User: The target is a bacterial nucleotidyltransferase.

Target sequence: MFPQLIPYFRNQPVKRAYLFGSAARGEQTKDSDIDILVELDYEQGADFYQFLDMQEQLSALLNMTVDLVSANGLSPFIKPFIDQEKQLIYEKAA

Starting minibinder: PPYYTASDIRQIIREVRQAYGPNPEADTDELVRFIRRRYPDMSEEVARGIALLYKRYARLELAAQ

The predicted pose of the binder on its target:
């Protein structure tokens, strides 16, 4: 697992974050991209500038290529497939 | 594509920049239509976020001159 992700997301305007793709299926290698889905918290000031910075920061934090996806960017055709495999890694306290 | 990563969004912003130059005064609704014509499965919310970010980058680019 990636224990450094929880304290990272705690300081971000993110409601929830999930792994999906090969990491969620337990199939990642050292060369795999890490696929992360985030639900941005617009009421806490999230914007796409921060979203783009987040991908770079996550890549540096994990020393891996991170593909960051916003949940509102998912098409209705792919969302059910991602929902089947995604695994919650962070949820903002209520 | 079935979803848009942060890398895809950077590329789309480059495409908007190629079409409109660094133009922070561009009409946001026009930019949204431009983006969604090329990416018809993209939600209006995401396309608007991209348009606004393009305009922010355009403003920063002109300020750096």
């Amino acid at each position: 697992m990636f224990p450094q992700l929880i304290p990272y997301f705690r300081n971000q305007p993110v409601k929830r974050a999930y792994l999906f793709g090969s990491a969620a299926r337990g199939e990642q290698t050292k060369d795999s991209d890490i696929d992360i889905l985030v639900e941005l918290d617009y009421e806490q000031g999230a914007d796409f500038y921060q979203f783009l910075d987040m991908q770079e920061q996550l890549s540096a934090l994990l020393n891996m290529t991170v593909d960051l996806v916003s949940a509102n960017g998912l098409s209705p055709f792919i969302k059910p497939f991602i929902d089947q495999e995604k695994q919650l890694i962070y949820e903002k306290a209520a | 594509p079935p979803y848009y990563t942060a890398s895809d969004i950077r590329q789309i912003i480059r495409e908007v920049r190629q079409a409109y130059g660094p133009n922070p005064e561009a009409d946001t609704d026009e930019l949204v239509r431009f983006i969604r014509r090329r990416y018809p499965d993209m939600s209006e919310e995401v396309a608007r976020g991209i348009a606004l970010l393009y305009k922010r980058y355009a403003r920063l680019e002109l300020a750096a001159q």

Every binding outcome here is inferred from computed structures, and nothing is measured.

Does L to A at position 53 disrupt the binder's association with the target?

Expert: No, predicted association is strongly promoted, making this the running best. In helix 3, the smaller alanine still touches target F48 and Y49 but leaves L52. Binder R10 replaces S7 in hydrogen bonding to target Q55, and binder L60 reaches target Y49. Removing bulk may let the helices settle more favorably.

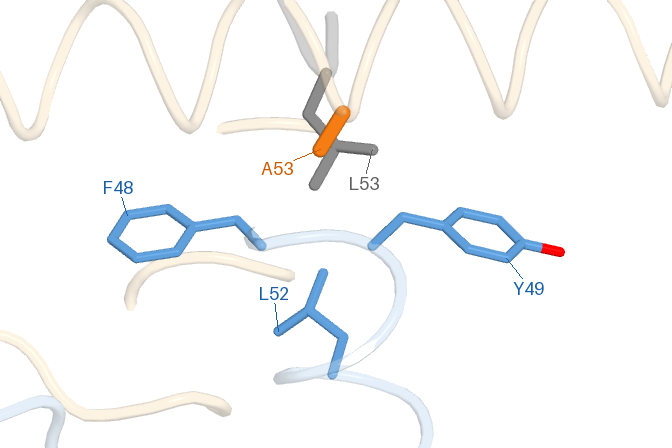
L to A at position 53, with the old side chain gray, the new one orange, and target F48, Y49 and L52 blue. Throughout, dashed lines are the polar contacts of just the one model drawn; some don't hold up in repeat predictions, and the text doesn't count them.

User: Is the variant with R to Y at position 10 worth pursuing?

Expert: No, it is predicted to bind far worse. This helix 1 arginine forms a salt bridge with target E56 and hydrogen bonds to Q55 and the L52 backbone. Tyrosine retains only packing against L52, so losing the polar network probably explains the drop.

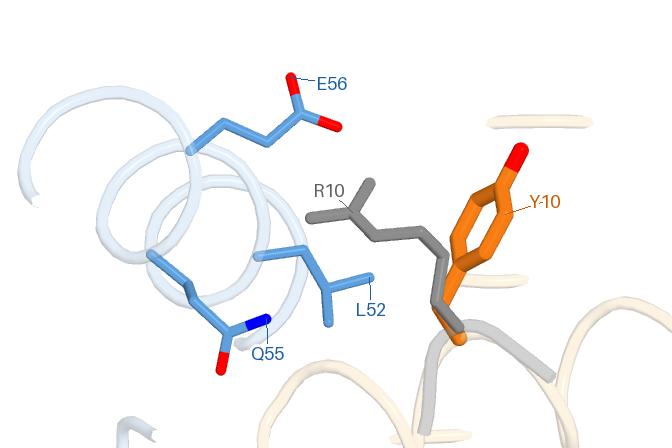
R to Y at position 10, beside target L52, Q55 and E56.

User: In what direction, if any, would Y to K at position 57 move binding?

Expert: Predicted binding stays about level, so the running best stands. Lysine in helix 3 loses target L52 but still lies against Y49, suggesting that a ring is dispensable here.

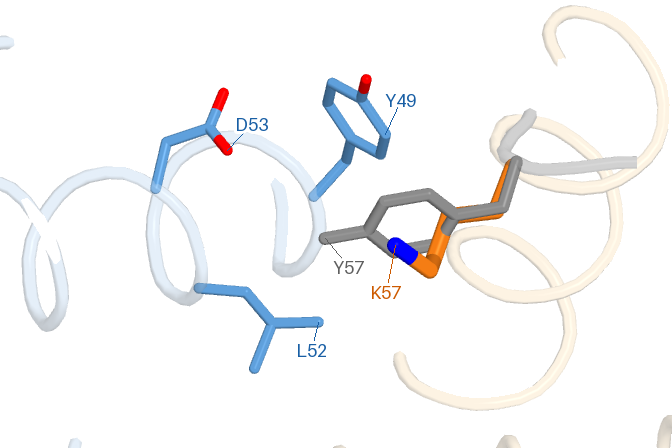
Y to K at position 57, near target Y49, L52 and D53.

User: Does Y to F at position 3 disrupt association?

Expert: Yes, modelled association weakens. Both rings at this loop position nestle against target F20, V69, L74 and I82. The missing hydroxyl seems to matter, but the contacts do not show why.

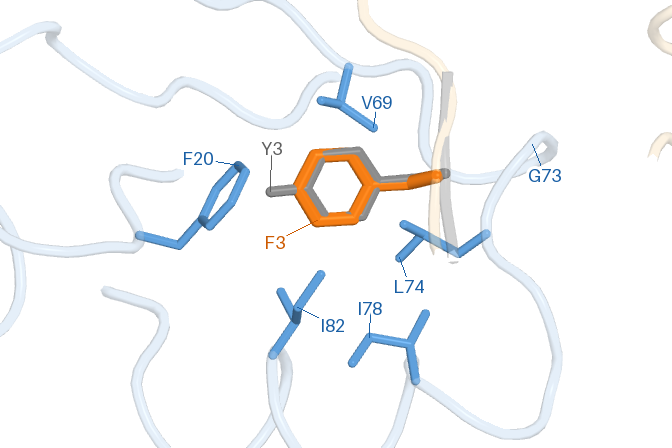
Y to F at position 3, among target F20, V69, L74 and I82.

User: Is Y to E at position 3, with G to E at position 49, worth pursuing?

Expert: No, expected binding is far worse. Binder E3 abandons the target's hydrophobic patch for S75, while binder E49, in helix 3, gains packing against target Y42 and F48. Exchanging the loop's ring for a charge is a plausible cause, though this variant cannot separate the mutations.

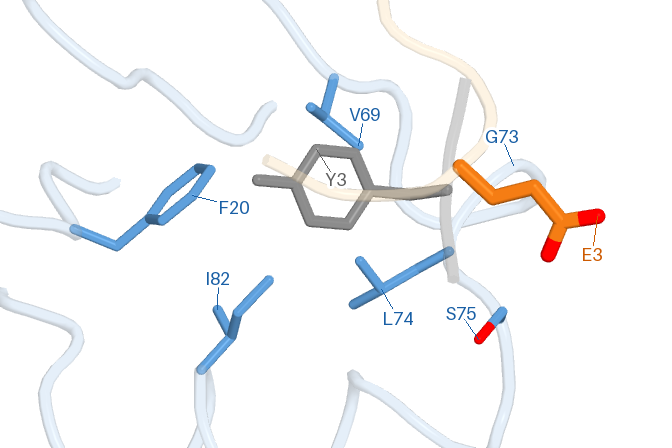
Y to E at position 3, with target F20, V69, L74, S75 and I82.

User: Which way, if any, would R to P at position 10 move binding?

Expert: Sharply downward in the prediction, with no reliable placement of the binder. Proline cannot reproduce arginine's polar contacts and, lacking a backbone NH, may also distort helix 1.

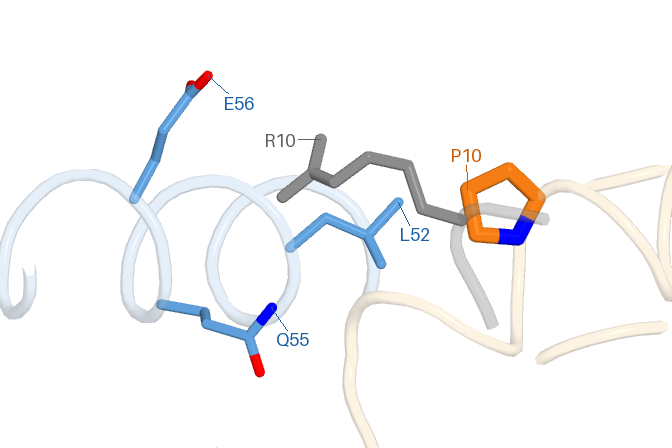
R to P at position 10, near target L52, Q55 and E56.

User: Does R to H at position 10 disrupt association?

Expert: Yes, predicted association is badly disrupted. Like tyrosine, histidine keeps only packing against target L52. It is shorter than arginine and mostly neutral, so it probably cannot serve the same partners. Binder S7 regains its hydrogen bond to target Q55, apparently without compensating.

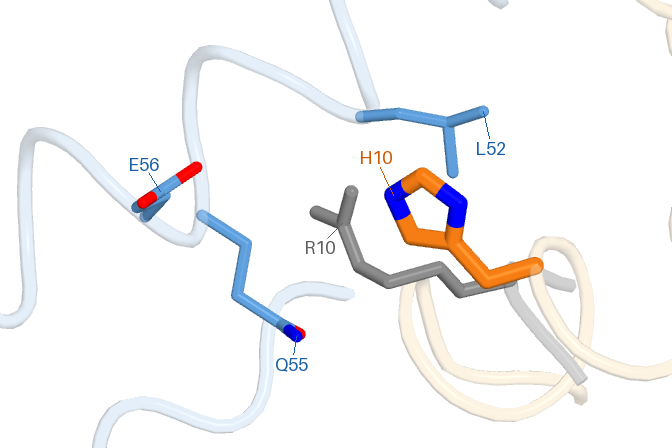
R to H at position 10, alongside target L52, Q55 and E56.

User: Is A to I at position 6, with R to M at position 56, worth pursuing?

Expert: No, computed binding is far worse, and the bound arrangement is uncertain. In helix 1, A6 fits against target F51 and Q55 while its backbone hydrogen bonds to that of target L68. Isoleucine may crowd this spot, and methionine in helix 3 cannot keep R56's salt bridge to target D47. Either could be responsible.

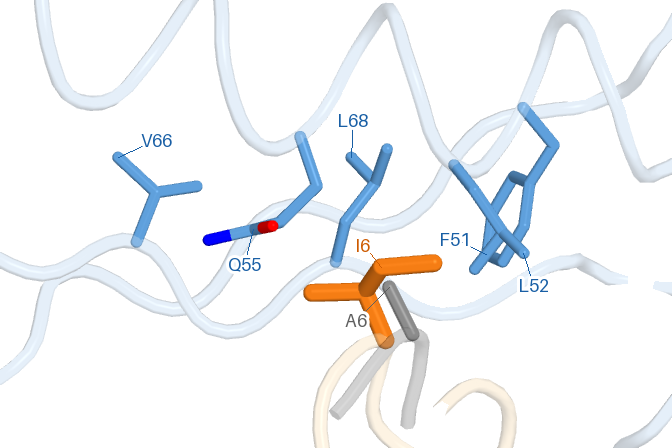
A to I at position 6, overlaid on the earlier design's pose, with target F51, Q55 and L68.

User: In what direction, if any, would A to F at position 6 plus R to I at position 10 move binding?

Expert: Steeply downward, by prediction, and no convincing complex emerges. Phenylalanine may be too large for alanine's space, while isoleucine offers nothing polar to target Q55 or E56. Their separate effects are unresolved.

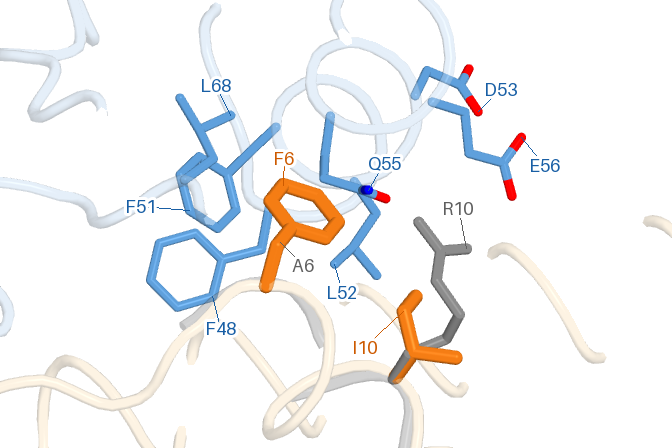
A to F at position 6 and R to I at position 10, overlaid on the earlier design's pose, with target F51, L52, Q55 and E56.

User: Does Y to G at position 3 disrupt association?

Expert: Yes, modelled association suffers greatly. Glycine merely grazes target G73 and S75, and binder P2 loses target I78. Binder Y4 gains a backbone hydrogen bond to target G73, but that seems a poor substitute for a ring covering the hydrophobic patch.

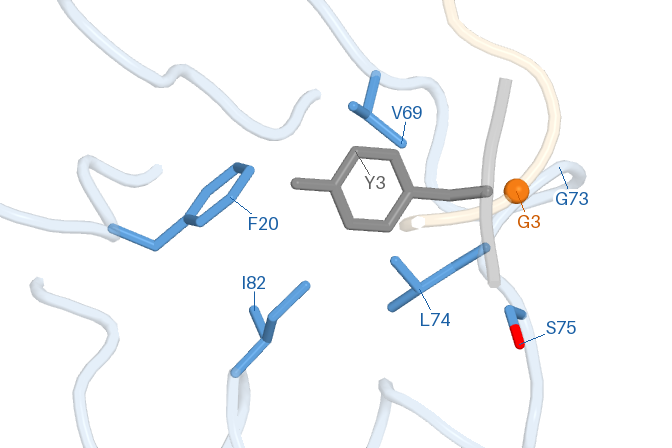
Y to G at position 3, with target F20, V69, G73, L74, S75 and I82.

User: Is P to G at position 2, with G to Q at position 49, worth pursuing?

Expert: Yes, it is predicted to bind better, and both mutations join A53 in the running best. Where glycine hardly reaches target F48, binder Q49 rests against it and hydrogen bonds to its backbone. In the loop, G2 gives up target I78 but keeps the backbone hydrogen bond to S75. The added F48 contact may help, but neither mutation is tested alone.

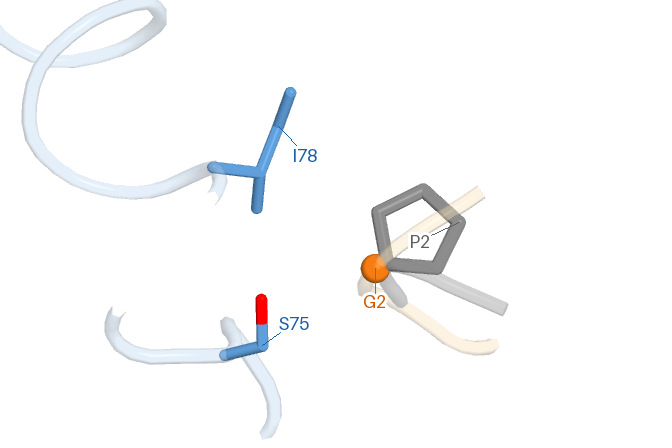
P to G at position 2, beside target S75 and I78.

User: Which way, if any, would R to F at position 56 move binding?

Expert: Downward, according to the prediction. Phenylalanine still meets target Y49 but loses the salt bridge to D47, suggesting that the positive charge is useful. Binder R10 also loses its hydrogen bond to target Q55.

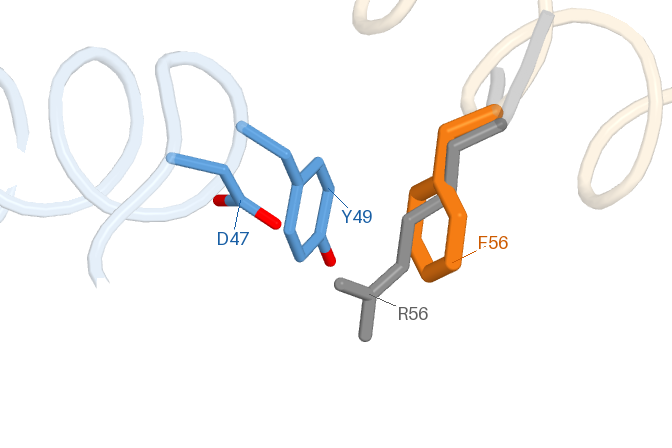
R to F at position 56, near target D47 and Y49.

User: Does I to W at position 50 disrupt association?

Expert: Yes, predicted association is severely disrupted, leaving no dependable pose. From helix 3, I50 leans on target F48, and tryptophan is probably too bulky for that space.

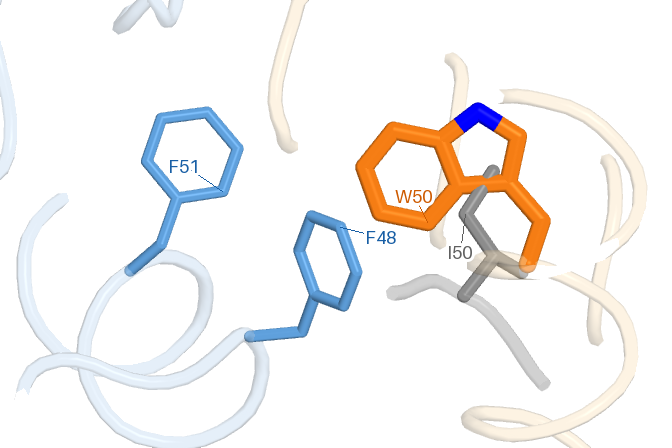
I to W at position 50, with target F48 and F51.

User: Is G to P at position 2, with Y to R at position 57, worth pursuing?

Expert: No, it is expected to bind far worse. Proline regains target I78 but loses the S75 hydrogen bond, while arginine keeps target Y49 and leaves L52. Elsewhere, binder R10 loses its polar links to target Q55 and E56, and binder E45 its hydrogen bond to target N72. The interface may shift as a whole, and neither mutation can be singled out.

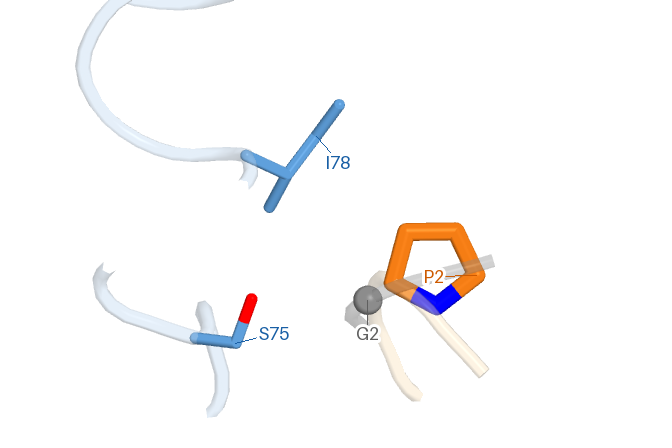
G to P at position 2, near target S75 and I78.

User: In what direction, if any, would I to T at position 50 move binding?

Expert: No direction; computed binding roughly stays put, and the running best keeps I50. Threonine only brushes target F48, so this position seems to tolerate reduced packing much better than added bulk.

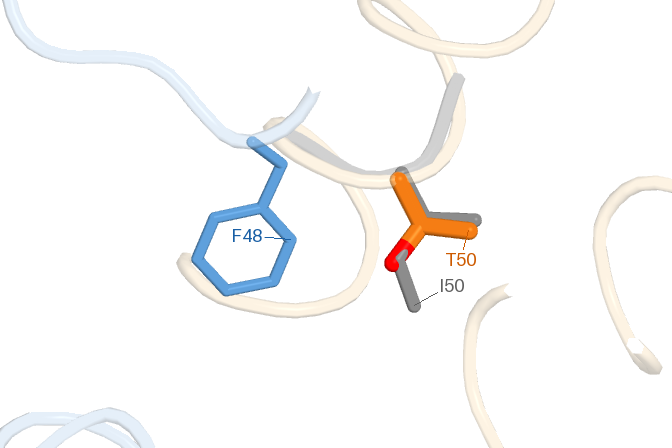
I to T at position 50, beside target F48.

User: Does Q to E at position 49 disrupt association?

Expert: No, predicted association is essentially unaffected, and Q49 stays. Glutamate loses the hydrogen bond to the target's F48 backbone but contacts both Y42 and F48. Either that bond contributes little or the extra packing offsets its loss.

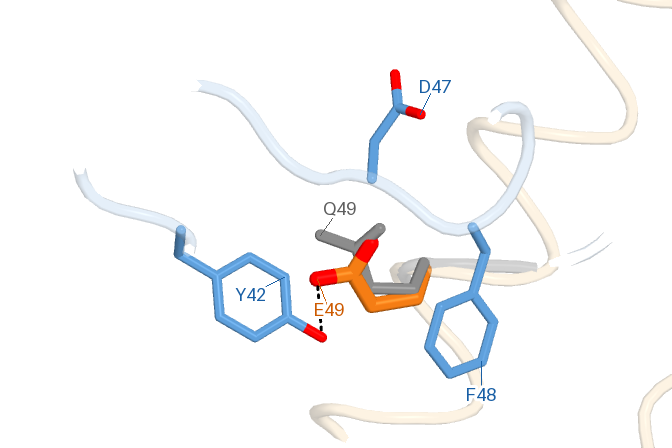
Q to E at position 49, with target Y42, D47 and F48.

User: Which design is best overall, and what does this target want from a binder?

Expert: The best carries L to A at position 53, P to G at position 2 and G to Q at position 49. It is predicted to bind far better than the start, with a confidently modelled interface.

Final sequence: PGYYTASDIRQIIREVRQAYGPNPEADTDELVRFIRRRYPDMSEEVARQIALAYKRYARLELAAQ

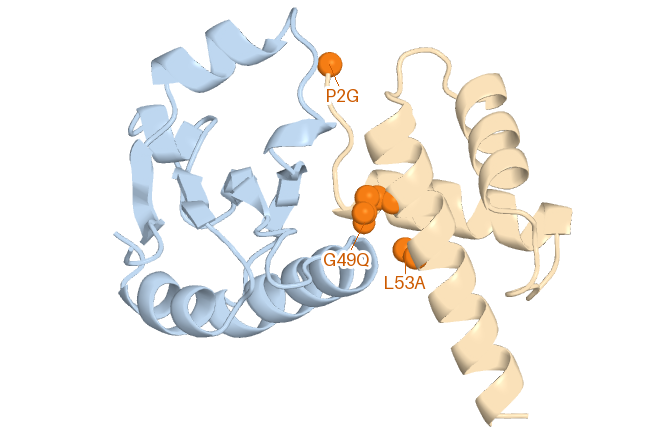
The final complex, with the target pale blue, the binder pale orange and side chains that differ from the start as orange spheres.

The predictions favor covering two hydrophobic areas of the target. The patch around F20, V69 and L74 prefers tyrosine at binder position 3, even over phenylalanine. The surface around target F48, Y49 and L52 prefers a small alanine to leucine at binder position 53. Nearby, glutamine and glutamate at binder position 49 serve about equally, in designs that also carry G2.

They also favor arginines at binder positions 10 and 56, paired with target E56 and D47. Every replacement tried for R10 fares far worse. Backbone hydrogen bonds from binder G2 and A6 to target S75 and L68 round out the fit.

Threonine at position 50 and lysine at position 57 are each tolerated. For predicted binding, avoid removing the ring at position 3, replacing either arginine, or putting tryptophan at position 50. Position 6 is probably best kept small, though larger residues appear there only alongside other mutations.